Engineer: What is the target, and where does the binder sit on it?

Analyst: It is a predicted metal-dependent phosphohydrolase of the HD superfamily from Pedobacter, possibly just one domain. The site is mostly helical, with hydrophobic patches bordered by charged side chains. All structures and binding effects here are computed, and none is measured.

Engineer: The target sequence is: MEEEKLINRVSDYVEELLEKELPEHMYFHNFEHTLLVVAGVKIIGEHSQVSEQEMLILTLAAYLHDIGYTRQYIGHEAISAEMAGNFLSSNGLSSVEVEQVQQCILATKYPQLPHNNLQKIICDADFYHFALPAYTDFAVRLKREWEENINLAYSYREWDAINLKMLTSHQYFTGYGRQFLQKRKERNIEKLIQRFT

The starting minibinder is: FILEFMKSFSSSEDNSDLWRVLVILALYLMNRPSSSSESSVKRSAKSVEKLFKILISSIDDDGDDDLKEFAKRNLKYFKSF

A model of the two together, with the target as the first chain:
């Protein structure tokens, strides 16, 4: 299908771009994170019964959402949306669809304020790791990334407190997120609380 | 391989979100088009292997035996690229 060919072109573009142009010491925001978010939009989108076209938009947005990290760390979302628009327009996506992808990318900027179902889905997918048993590994990767890329260093005790606040202040937007991911996130919250006791 | 994937969906519900991610990652590699370059496929296999290892690193010793076996088989498969 033409959609499958487009998805494959985007996947190859993003993976090659990140391999060649992502700064050193990007331990969290890398292609592995991109793949997790892509899996997340497929899972959440299927549960939300999105259309085939909506799933295309979500999948493209998930692949492209972090490519702006190749240019700068702070404010990468706007750069990602611009780069995504250029690539997708050159590959035959309509201007309406390009805008939908761009708005999904922009919605991932923290604090997340999604305005529609697609934006809610990618926002929940972007924090899928909050609900995984491996959450602590992802959190340590982000700590190291901040230390190397923006010179923000925390002790592990300080980092655990920051992460506990991030997890407890975050809420999932989708039905899937609230029904299933929230329960798994609460397990990770409990594990973090035990580290203080 | 794929038939064993279908059987593994009947394992623990406690890890169902993790199972779904792992299955999607395995299918991502299996569904790469035959027109993909050898270097592109090798690159993708390395990325999937890295993520897969992160995801399974926290599985408890008394956890889901089917999940552990599924993970072990897929890691061997990913390394063969």
């Amino acid at each position: 299908m033409e959609e499958e060919k487009l998805i494959n072109r985007v996947s190859d573009y993003v993976e090659e771009l990140l391999e060649k142009e992502l700064p050193e010491h990007m331990y969290f925001h890398n292609f592995e994170h991109t793949l997790l978010v892509v899996a997340g939009v497929k899972i959440i989108g299927e549960h939300s019964q999105v259309s085939e076209q909506e799933m295309l938009i979500l999948t493209l947005a998930a692949y492209l959402h972090d490519i702006g990290y190749t240019r700068q760390y702070i404010g990468h979302e706007a750069i990602s949306a611009e780069m995504a628009g250029n690539f997708l327009s050159s590959n035959g996506l309509s201007s309406v669809e390009v805008e939908q992808v761009q708005q999904c990318i922009l919605a991932t900027k923290y604090p997340q304020l999604p305005h529609n179902n697609l934006q809610k889905i990618i926002c929940d997918a972007d924090f899928y790791h909050f609900a995984l048993p491996a959450y602590t590994d992802f959190a340590v990767r982000l700590k190291r990334e901040w230390e190397e890329n923006i010179n923000l260093a925390y002790s592990y005790r300080e980092w655990d407190a920051i992460n506990l606040k991030m997890l407890t202040s975050h809420q999932y937007f989708t039905g899937y997120g609230r029904q299933f991911l929230q329960k798994r996130k609460e397990r990770n919250i409990e594990k973090l609380i035990q580290r203080f006791t | 391989f794929i038939l064993e994937f279908m059987k593994s969906f009947s394992s623990s519900e406690d890890n169902s979100d993790l199972w779904r991610v792992l299955v999607i990652l395995a299918l991502y590699l299996m569904n790469r088009p035959s027109s993909s370059s050898e270097s592109s496929v090798k690159r993708s296999a390395k990325s999937v292997e890295k993520l897969f290892k992160i995801l399974i690193s926290s599985i408890d010793d008394d956890g889901d035996d089917d999940l552990k076996e599924f993970a072990k088989r897929n890691l061997k498969y990913f390394k063969s690229f």

Each mutant is made from, and compared with, the best design so far, called the reference. What does D17V do in the binder's second helix?

Analyst: Predicted binding is improved, and D17V joins the reference. Binder Asp17 hydrogen-bonds to target Tyr176, touches Leu181 and forms a salt bridge with Arg184. Valine trades the polar links for packing against target Tyr128, Phe180, Leu181 and Arg184, plus a backbone hydrogen bond to Tyr128. This largely nonpolar patch probably suits it better.

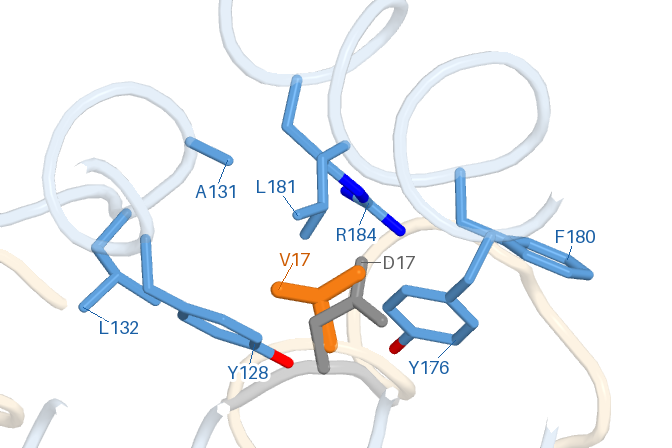
D17V near target Tyr128, Tyr176, Phe180 and Arg184, with the old side chain gray, the new one orange and target residues blue. Each close-up shows one of several predicted models, with close polar atoms joined by dashes; the discussion ignores those that don't recur across predictions.

Engineer: What about D14A, earlier in that helix?

Analyst: Computed binding goes down sharply. Binder Asp14 makes salt bridges with target Arg184 and Arg187, and a backbone hydrogen bond to Arg184. Alanine cannot pair with those charges, which may be why no reliable complex emerges.

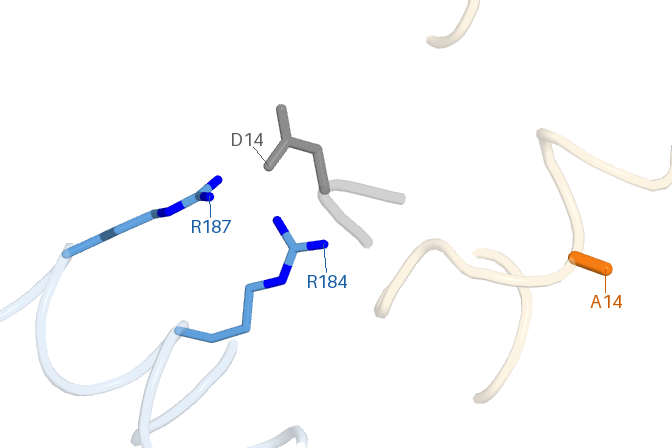
D14A laid onto the reference pose, beside target Arg184 and Arg187.

Engineer: And R20M, also in the second helix?

Analyst: It ranks far worse. Binder Arg20 lies against target Ile43 and hydrogen-bonds to Tyr176. Methionine contacts target Leu36, Ala39, Ile43 and Tyr128, but the binder shifts and its Val17 leaves target Tyr128 and Phe180. The new packing apparently fails to repay the lost hydrogen bond and rearrangement.

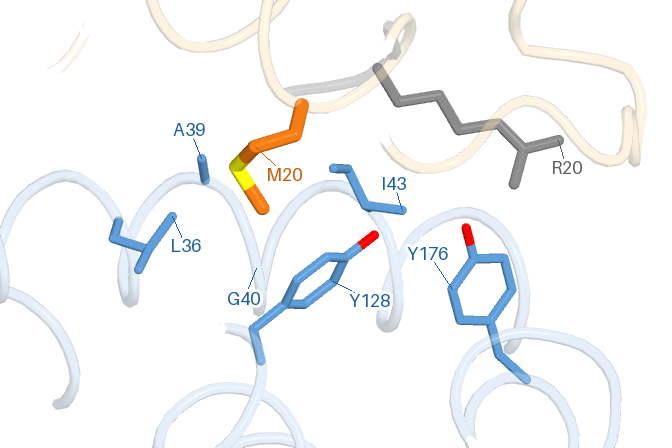
R20M among target Leu36, Ala39, Ile43, Tyr128 and Tyr176.

Engineer: How does R43N fare in the third helix?

Analyst: The calculation strongly disfavors it. Binder Arg43 rests on target Glu15 and forms a salt bridge with Glu19. With asparagine the binder's placement becomes uncertain, plausibly because a short, neutral side chain cannot complement that acidic patch.

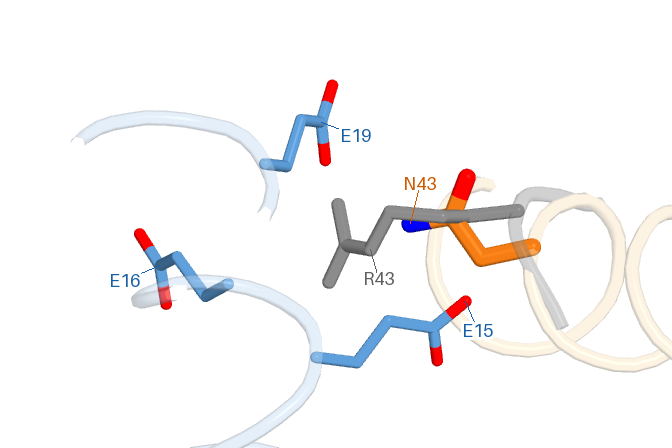
R43N overlaid on the reference pose, near target Glu15, Glu16 and Glu19.

Engineer: Suppose E13P, D14A and S58G come together?

Analyst: Predicted binding is essentially unchanged, so the reference stays. Binder loop position 13 has no lasting contact either way. Ala14 loses the salt bridges and only grazes target Arg184, while Gly58, in the third helix, gives up serine's hydrogen bond to the target Pro133 backbone. Binder Asp62 gains contact with target Pro133 and a salt bridge with Lys191. That might compensate, and the cost of D14A evidently depends on context.

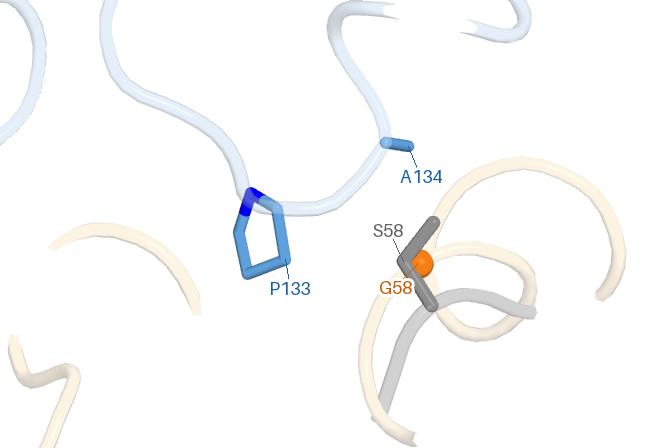
S58G beside target Pro133 and Ala134.

Engineer: What happens with E13Q, S16D and R43Y?

Analyst: This mutant ranks much worse, with no dependable pose. Binder Glu13 and Ser16 have no steady contacts to lose, whereas tyrosine removes the charge that pairs binder Arg43 with target Glu19. That fits the R43N result, though the substitutions cannot be separated.

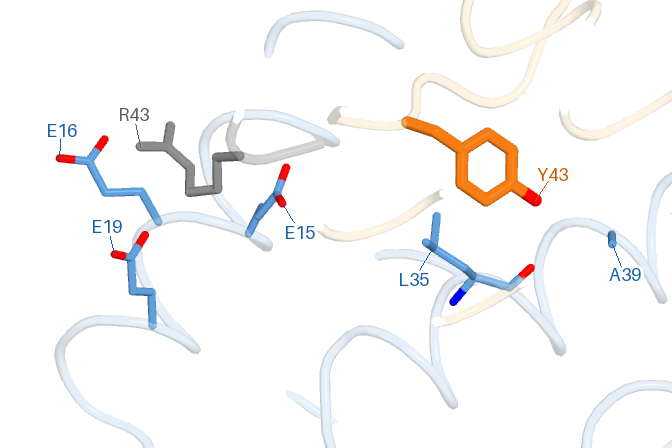
R43Y placed on the reference pose, near target Glu15, Glu16 and Glu19.

Engineer: And E13P alone?

Analyst: It is predicted to be very harmful, leaving no credible complex. Binder Glu13 has no persistent target partner in the reference, so contacts do not explain this. Proline may restrict the loop, yet it is tolerated alongside D14A and S58G.

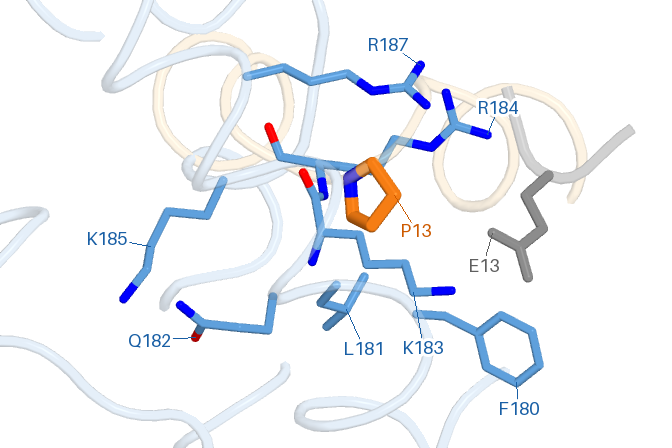
E13P superimposed on the reference pose, near target Phe180, Arg184 and Arg187.

Engineer: What of R43S, V48A and L55K, all in the third helix?

Analyst: Computed binding falls steeply, and the pose is unresolved. Binder Arg43 again loses its charge, Val48 shrinks where it only brushes target Leu35, and lysine replaces the Leu55 that lies against target Phe138. Both the missing salt bridge and a charge beside an aromatic ring could contribute.

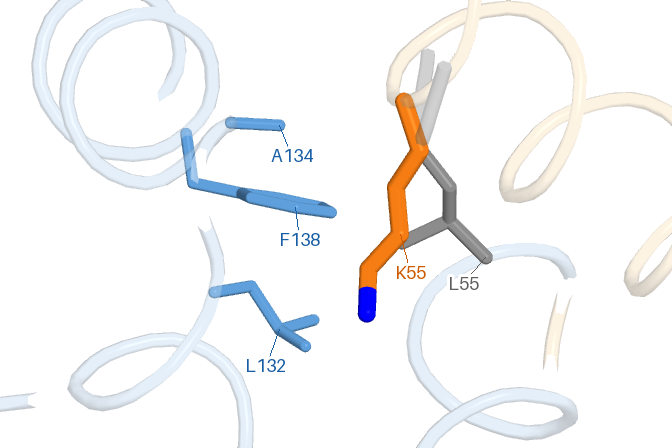
L55K laid onto the reference pose, near target Leu132, Ala134 and Phe138.

Engineer: How about S47I, in the same helix?

Analyst: Predicted binding is greatly reduced. Binder Ser47 hydrogen-bonds to target Glu15 and sits against Phe31. Isoleucine lacks the hydroxyl and adds branched bulk, either of which could explain why the binder finds no clear position.

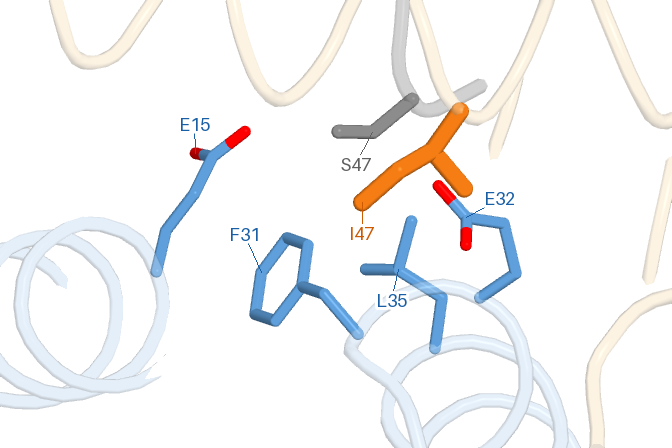
S47I overlaid on the reference pose, among target Glu15, Phe31, Glu32 and Leu35.

Engineer: And S47Q?

Analyst: That also ranks far worse, without a trustworthy pose. Glutamine can donate hydrogen bonds, so polarity alone seems insufficient. Both substitutions suggest that the space by target Glu15 and Phe31 suits something as small as serine.

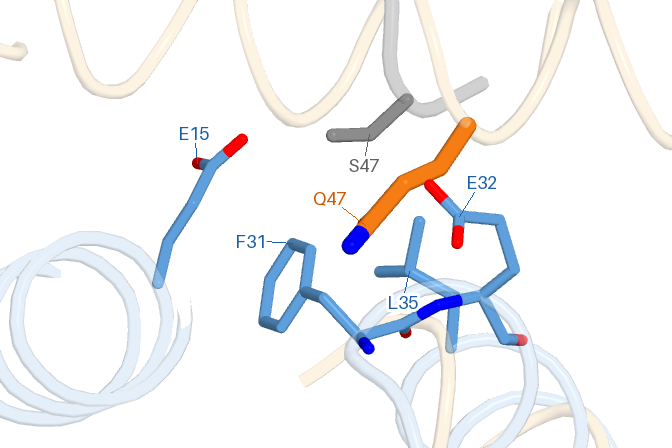
S47Q placed on the reference pose, among target Glu15, Phe31, Glu32 and Leu35.

Engineer: What does K50V do, a turn further along?

Analyst: It is heavily disfavored by the calculation, and no convincing complex forms. Binder Lys50 lies against target Glu32. Valine may lack the reach and positive charge suited to that neighbor, although the reference shows no salt bridge there.

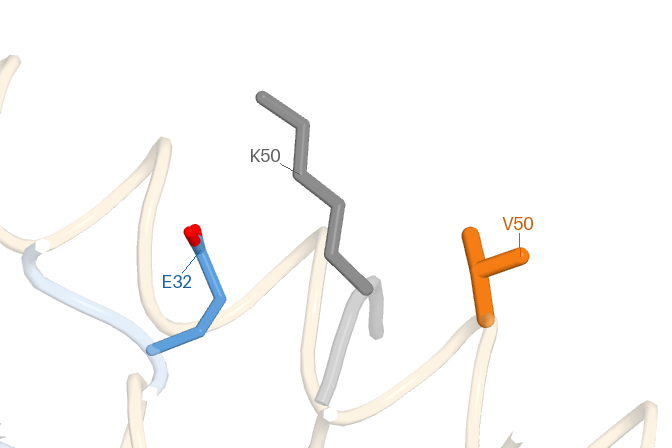
K50V superimposed on the reference pose, beside target Glu32.

Engineer: What about S12D in the loop, with Y28R and N31S in the second helix?

Analyst: This mutant ranks better and becomes the reference. Binder Tyr28 hydrogen-bonds to target Ser11 and contacts Leu35, while Arg28 has no steady partner. Neither do positions 12 and 31, before or after. The pose shifts: binder Val17 moves from target Tyr128 and Phe180 to Ile43, and binder Leu18 gains target Leu36 and Ile43. That repacking may explain the gain, but no single substitution can be credited.

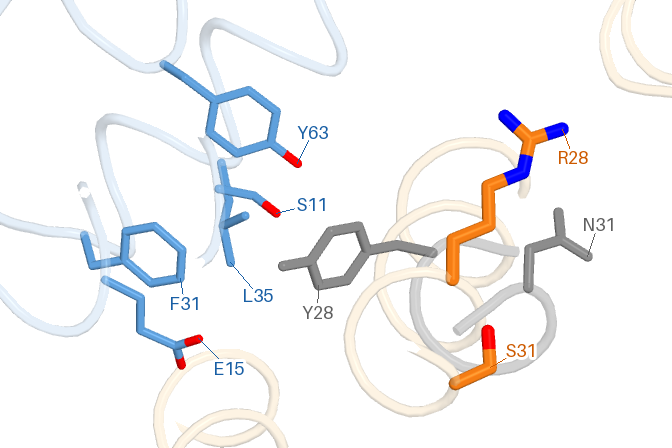
Y28R and N31S near target Ser11, Glu15, Phe31 and Leu35.

Engineer: How do L18F, R32Y and K50N fare together?

Analyst: Computed binding drops a long way, with no reliable placement. Binder Leu18 nestles among target Leu36, Ile43, Tyr128 and Leu132, where phenylalanine may be too large. In the binder's loop, Arg32 hydrogen-bonds to target Ser11 and makes salt bridges with Asp12 and Glu15, a charge pairing tyrosine cannot offer. Binder Lys50 also loses its length and charge beside target Glu32. Any of these could be responsible.

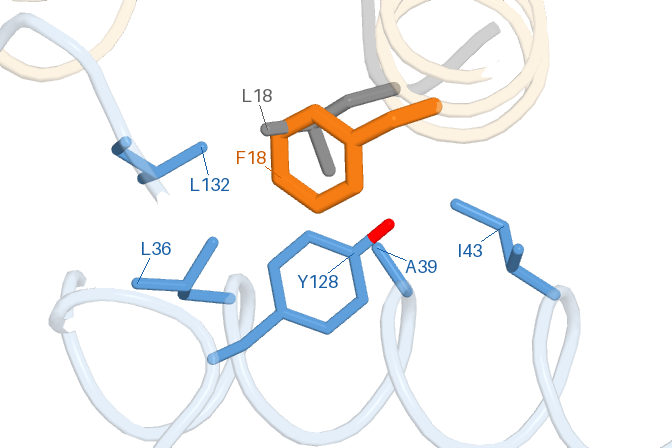
L18F among target Leu36, Ile43, Tyr128 and Leu132.

Engineer: And L55F?

Analyst: The prediction is that it is very harmful. Binder Leu55 leans on target Phe138, and with phenylalanine the pose becomes doubtful. The side chain stays hydrophobic, so size or shape is the likelier problem.

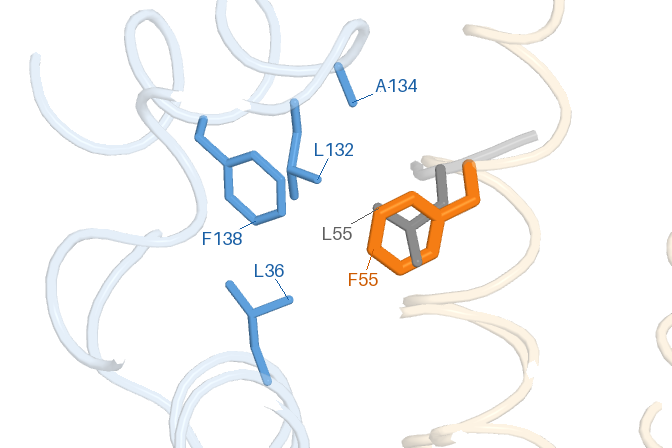
L55F near target Leu132, Ala134 and Phe138.

Engineer: What about L51K, one turn earlier?

Analyst: Predicted binding is sharply reduced, and no firm pose remains. Binder Leu51 contacts target Glu32, which might seem to invite lysine. However, target Leu35, Leu36 and Phe138 are nearby, so the surroundings may be too nonpolar for a charge.

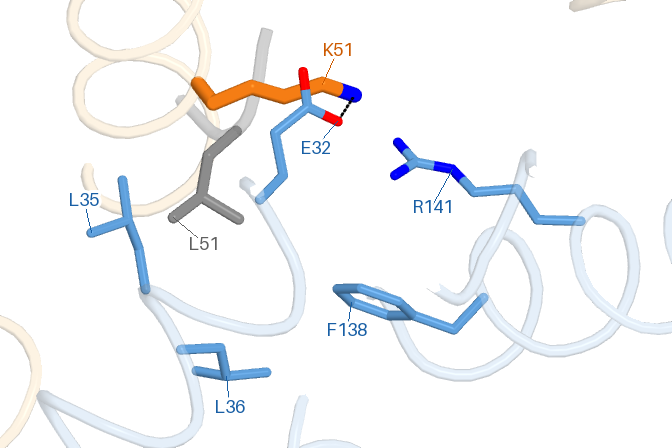
L51K among target Glu32, Leu35, Leu36, Phe138 and Arg141.

Engineer: What does L25D do in the second helix?

Analyst: Computed binding goes up, and L25D is carried into the reference. Binder Leu25 touches target Leu35 and Val38. Aspartate instead meets target Lys42 and forms a salt bridge, which appears to be worth more than the hydrophobic contact it replaces.

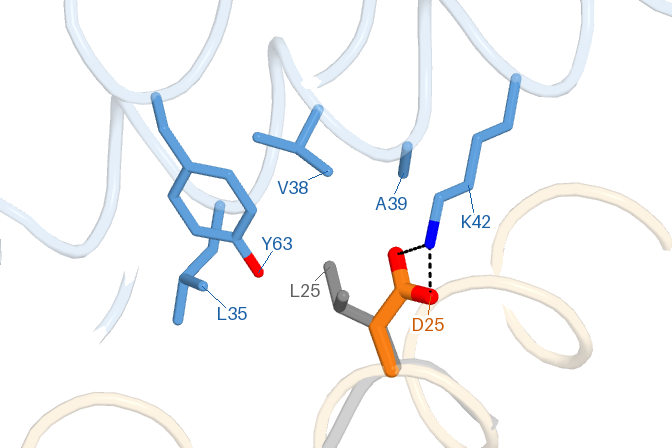
L25D near target Leu35, Val38 and Lys42.

Engineer: How does L55F fare with Asp25 in place?

Analyst: It again ranks far worse. This time binder Phe55 has a modelled position, keeping target Phe138 and adding Leu132. Binder Arg43 loses its salt bridge with target Glu19, though an unfavorable approach of binder Arg28 to target Lys42 also disappears. The larger ring may disturb how the helix sits.

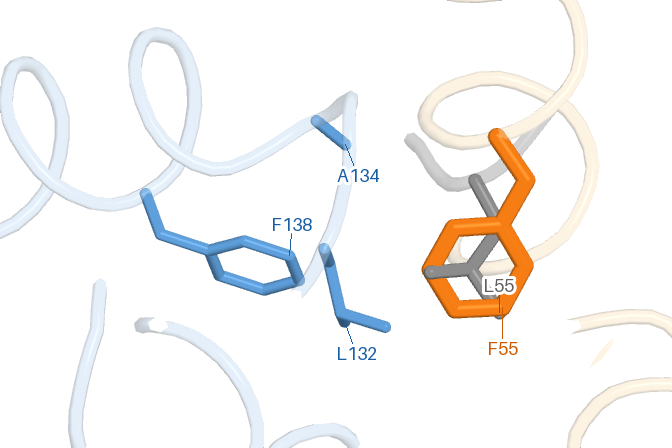
L55F beside target Leu132, Ala134 and Phe138.

Engineer: And V21I, in the second helix?

Analyst: It is predicted to be harmless but no real help, so valine stays. Either side chain at binder position 21 contacts target Ala39, Lys42 and Ile43. The extra carbon seems to fit without finding a new partner.

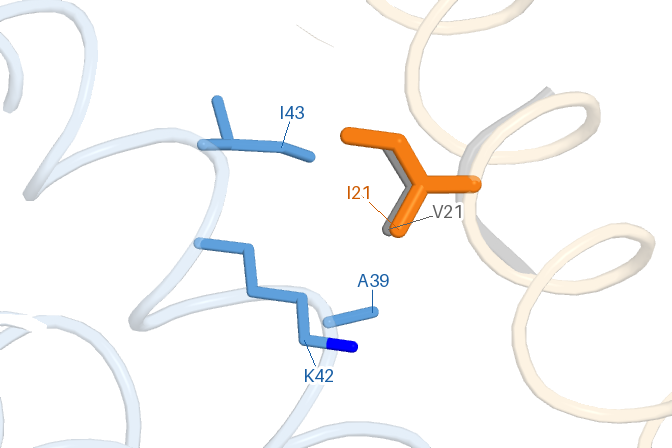
V21I against target Ala39, Lys42 and Ile43.

Engineer: Which design is best overall?

Analyst: The one carrying S12D, D17V, L25D, Y28R and N31S. It ranks far better than the start, with a confidently predicted interface.

Its sequence is: FILEFMKSFSSDEDNSVLWRVLVIDALRLMSRPSSSSESSVKRSAKSVEKLFKILISSIDDDGDDDLKEFAKRNLKYFKSF

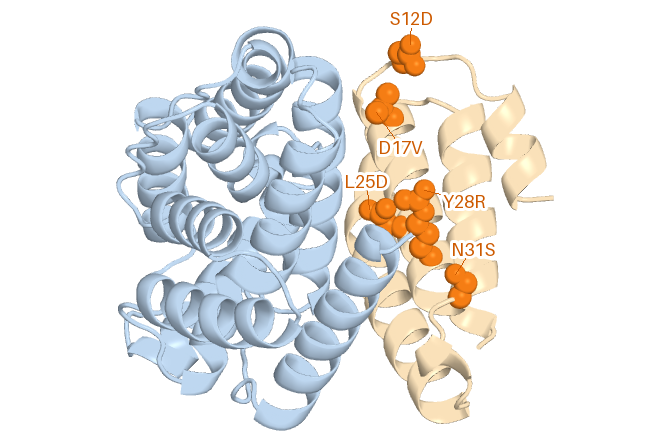
The final complex, with the target pale blue, the binder pale orange and side chains that differ from the start as orange spheres.

Engineer: So what does this target want from a binder?

Analyst: The predictions favor aliphatic packing surrounded by matched charges. In the binder's second helix, Val17, Leu18, Val21 and Leu22 cover the patch around target Leu36, Ala39 and Ile43, with isoleucine also tolerated at 21. In the third, binder Ile54 and Leu55 meet target Phe138, and Leu51 lies against target Glu32.

Around this, they favor acidic binder residues at 14 and 25, facing target Arg184 and Lys42. Binder Arg32 and Arg43 complement target Asp12, Glu15 and Glu19, although Arg32 is never changed alone. Binder Lys50 and the small Ser47 both finish beside target Glu32.

The calculations argue against removing the binder's positive charge at 20, 43 or 50, enlarging Ser47, or putting lysine at 51 or phenylalanine at 55. D14A and E13P are each disfavored alone, though tolerated together with S58G. Added hydrophobic contact is no guarantee of better predicted binding, so each substitution needs judging in the whole pose.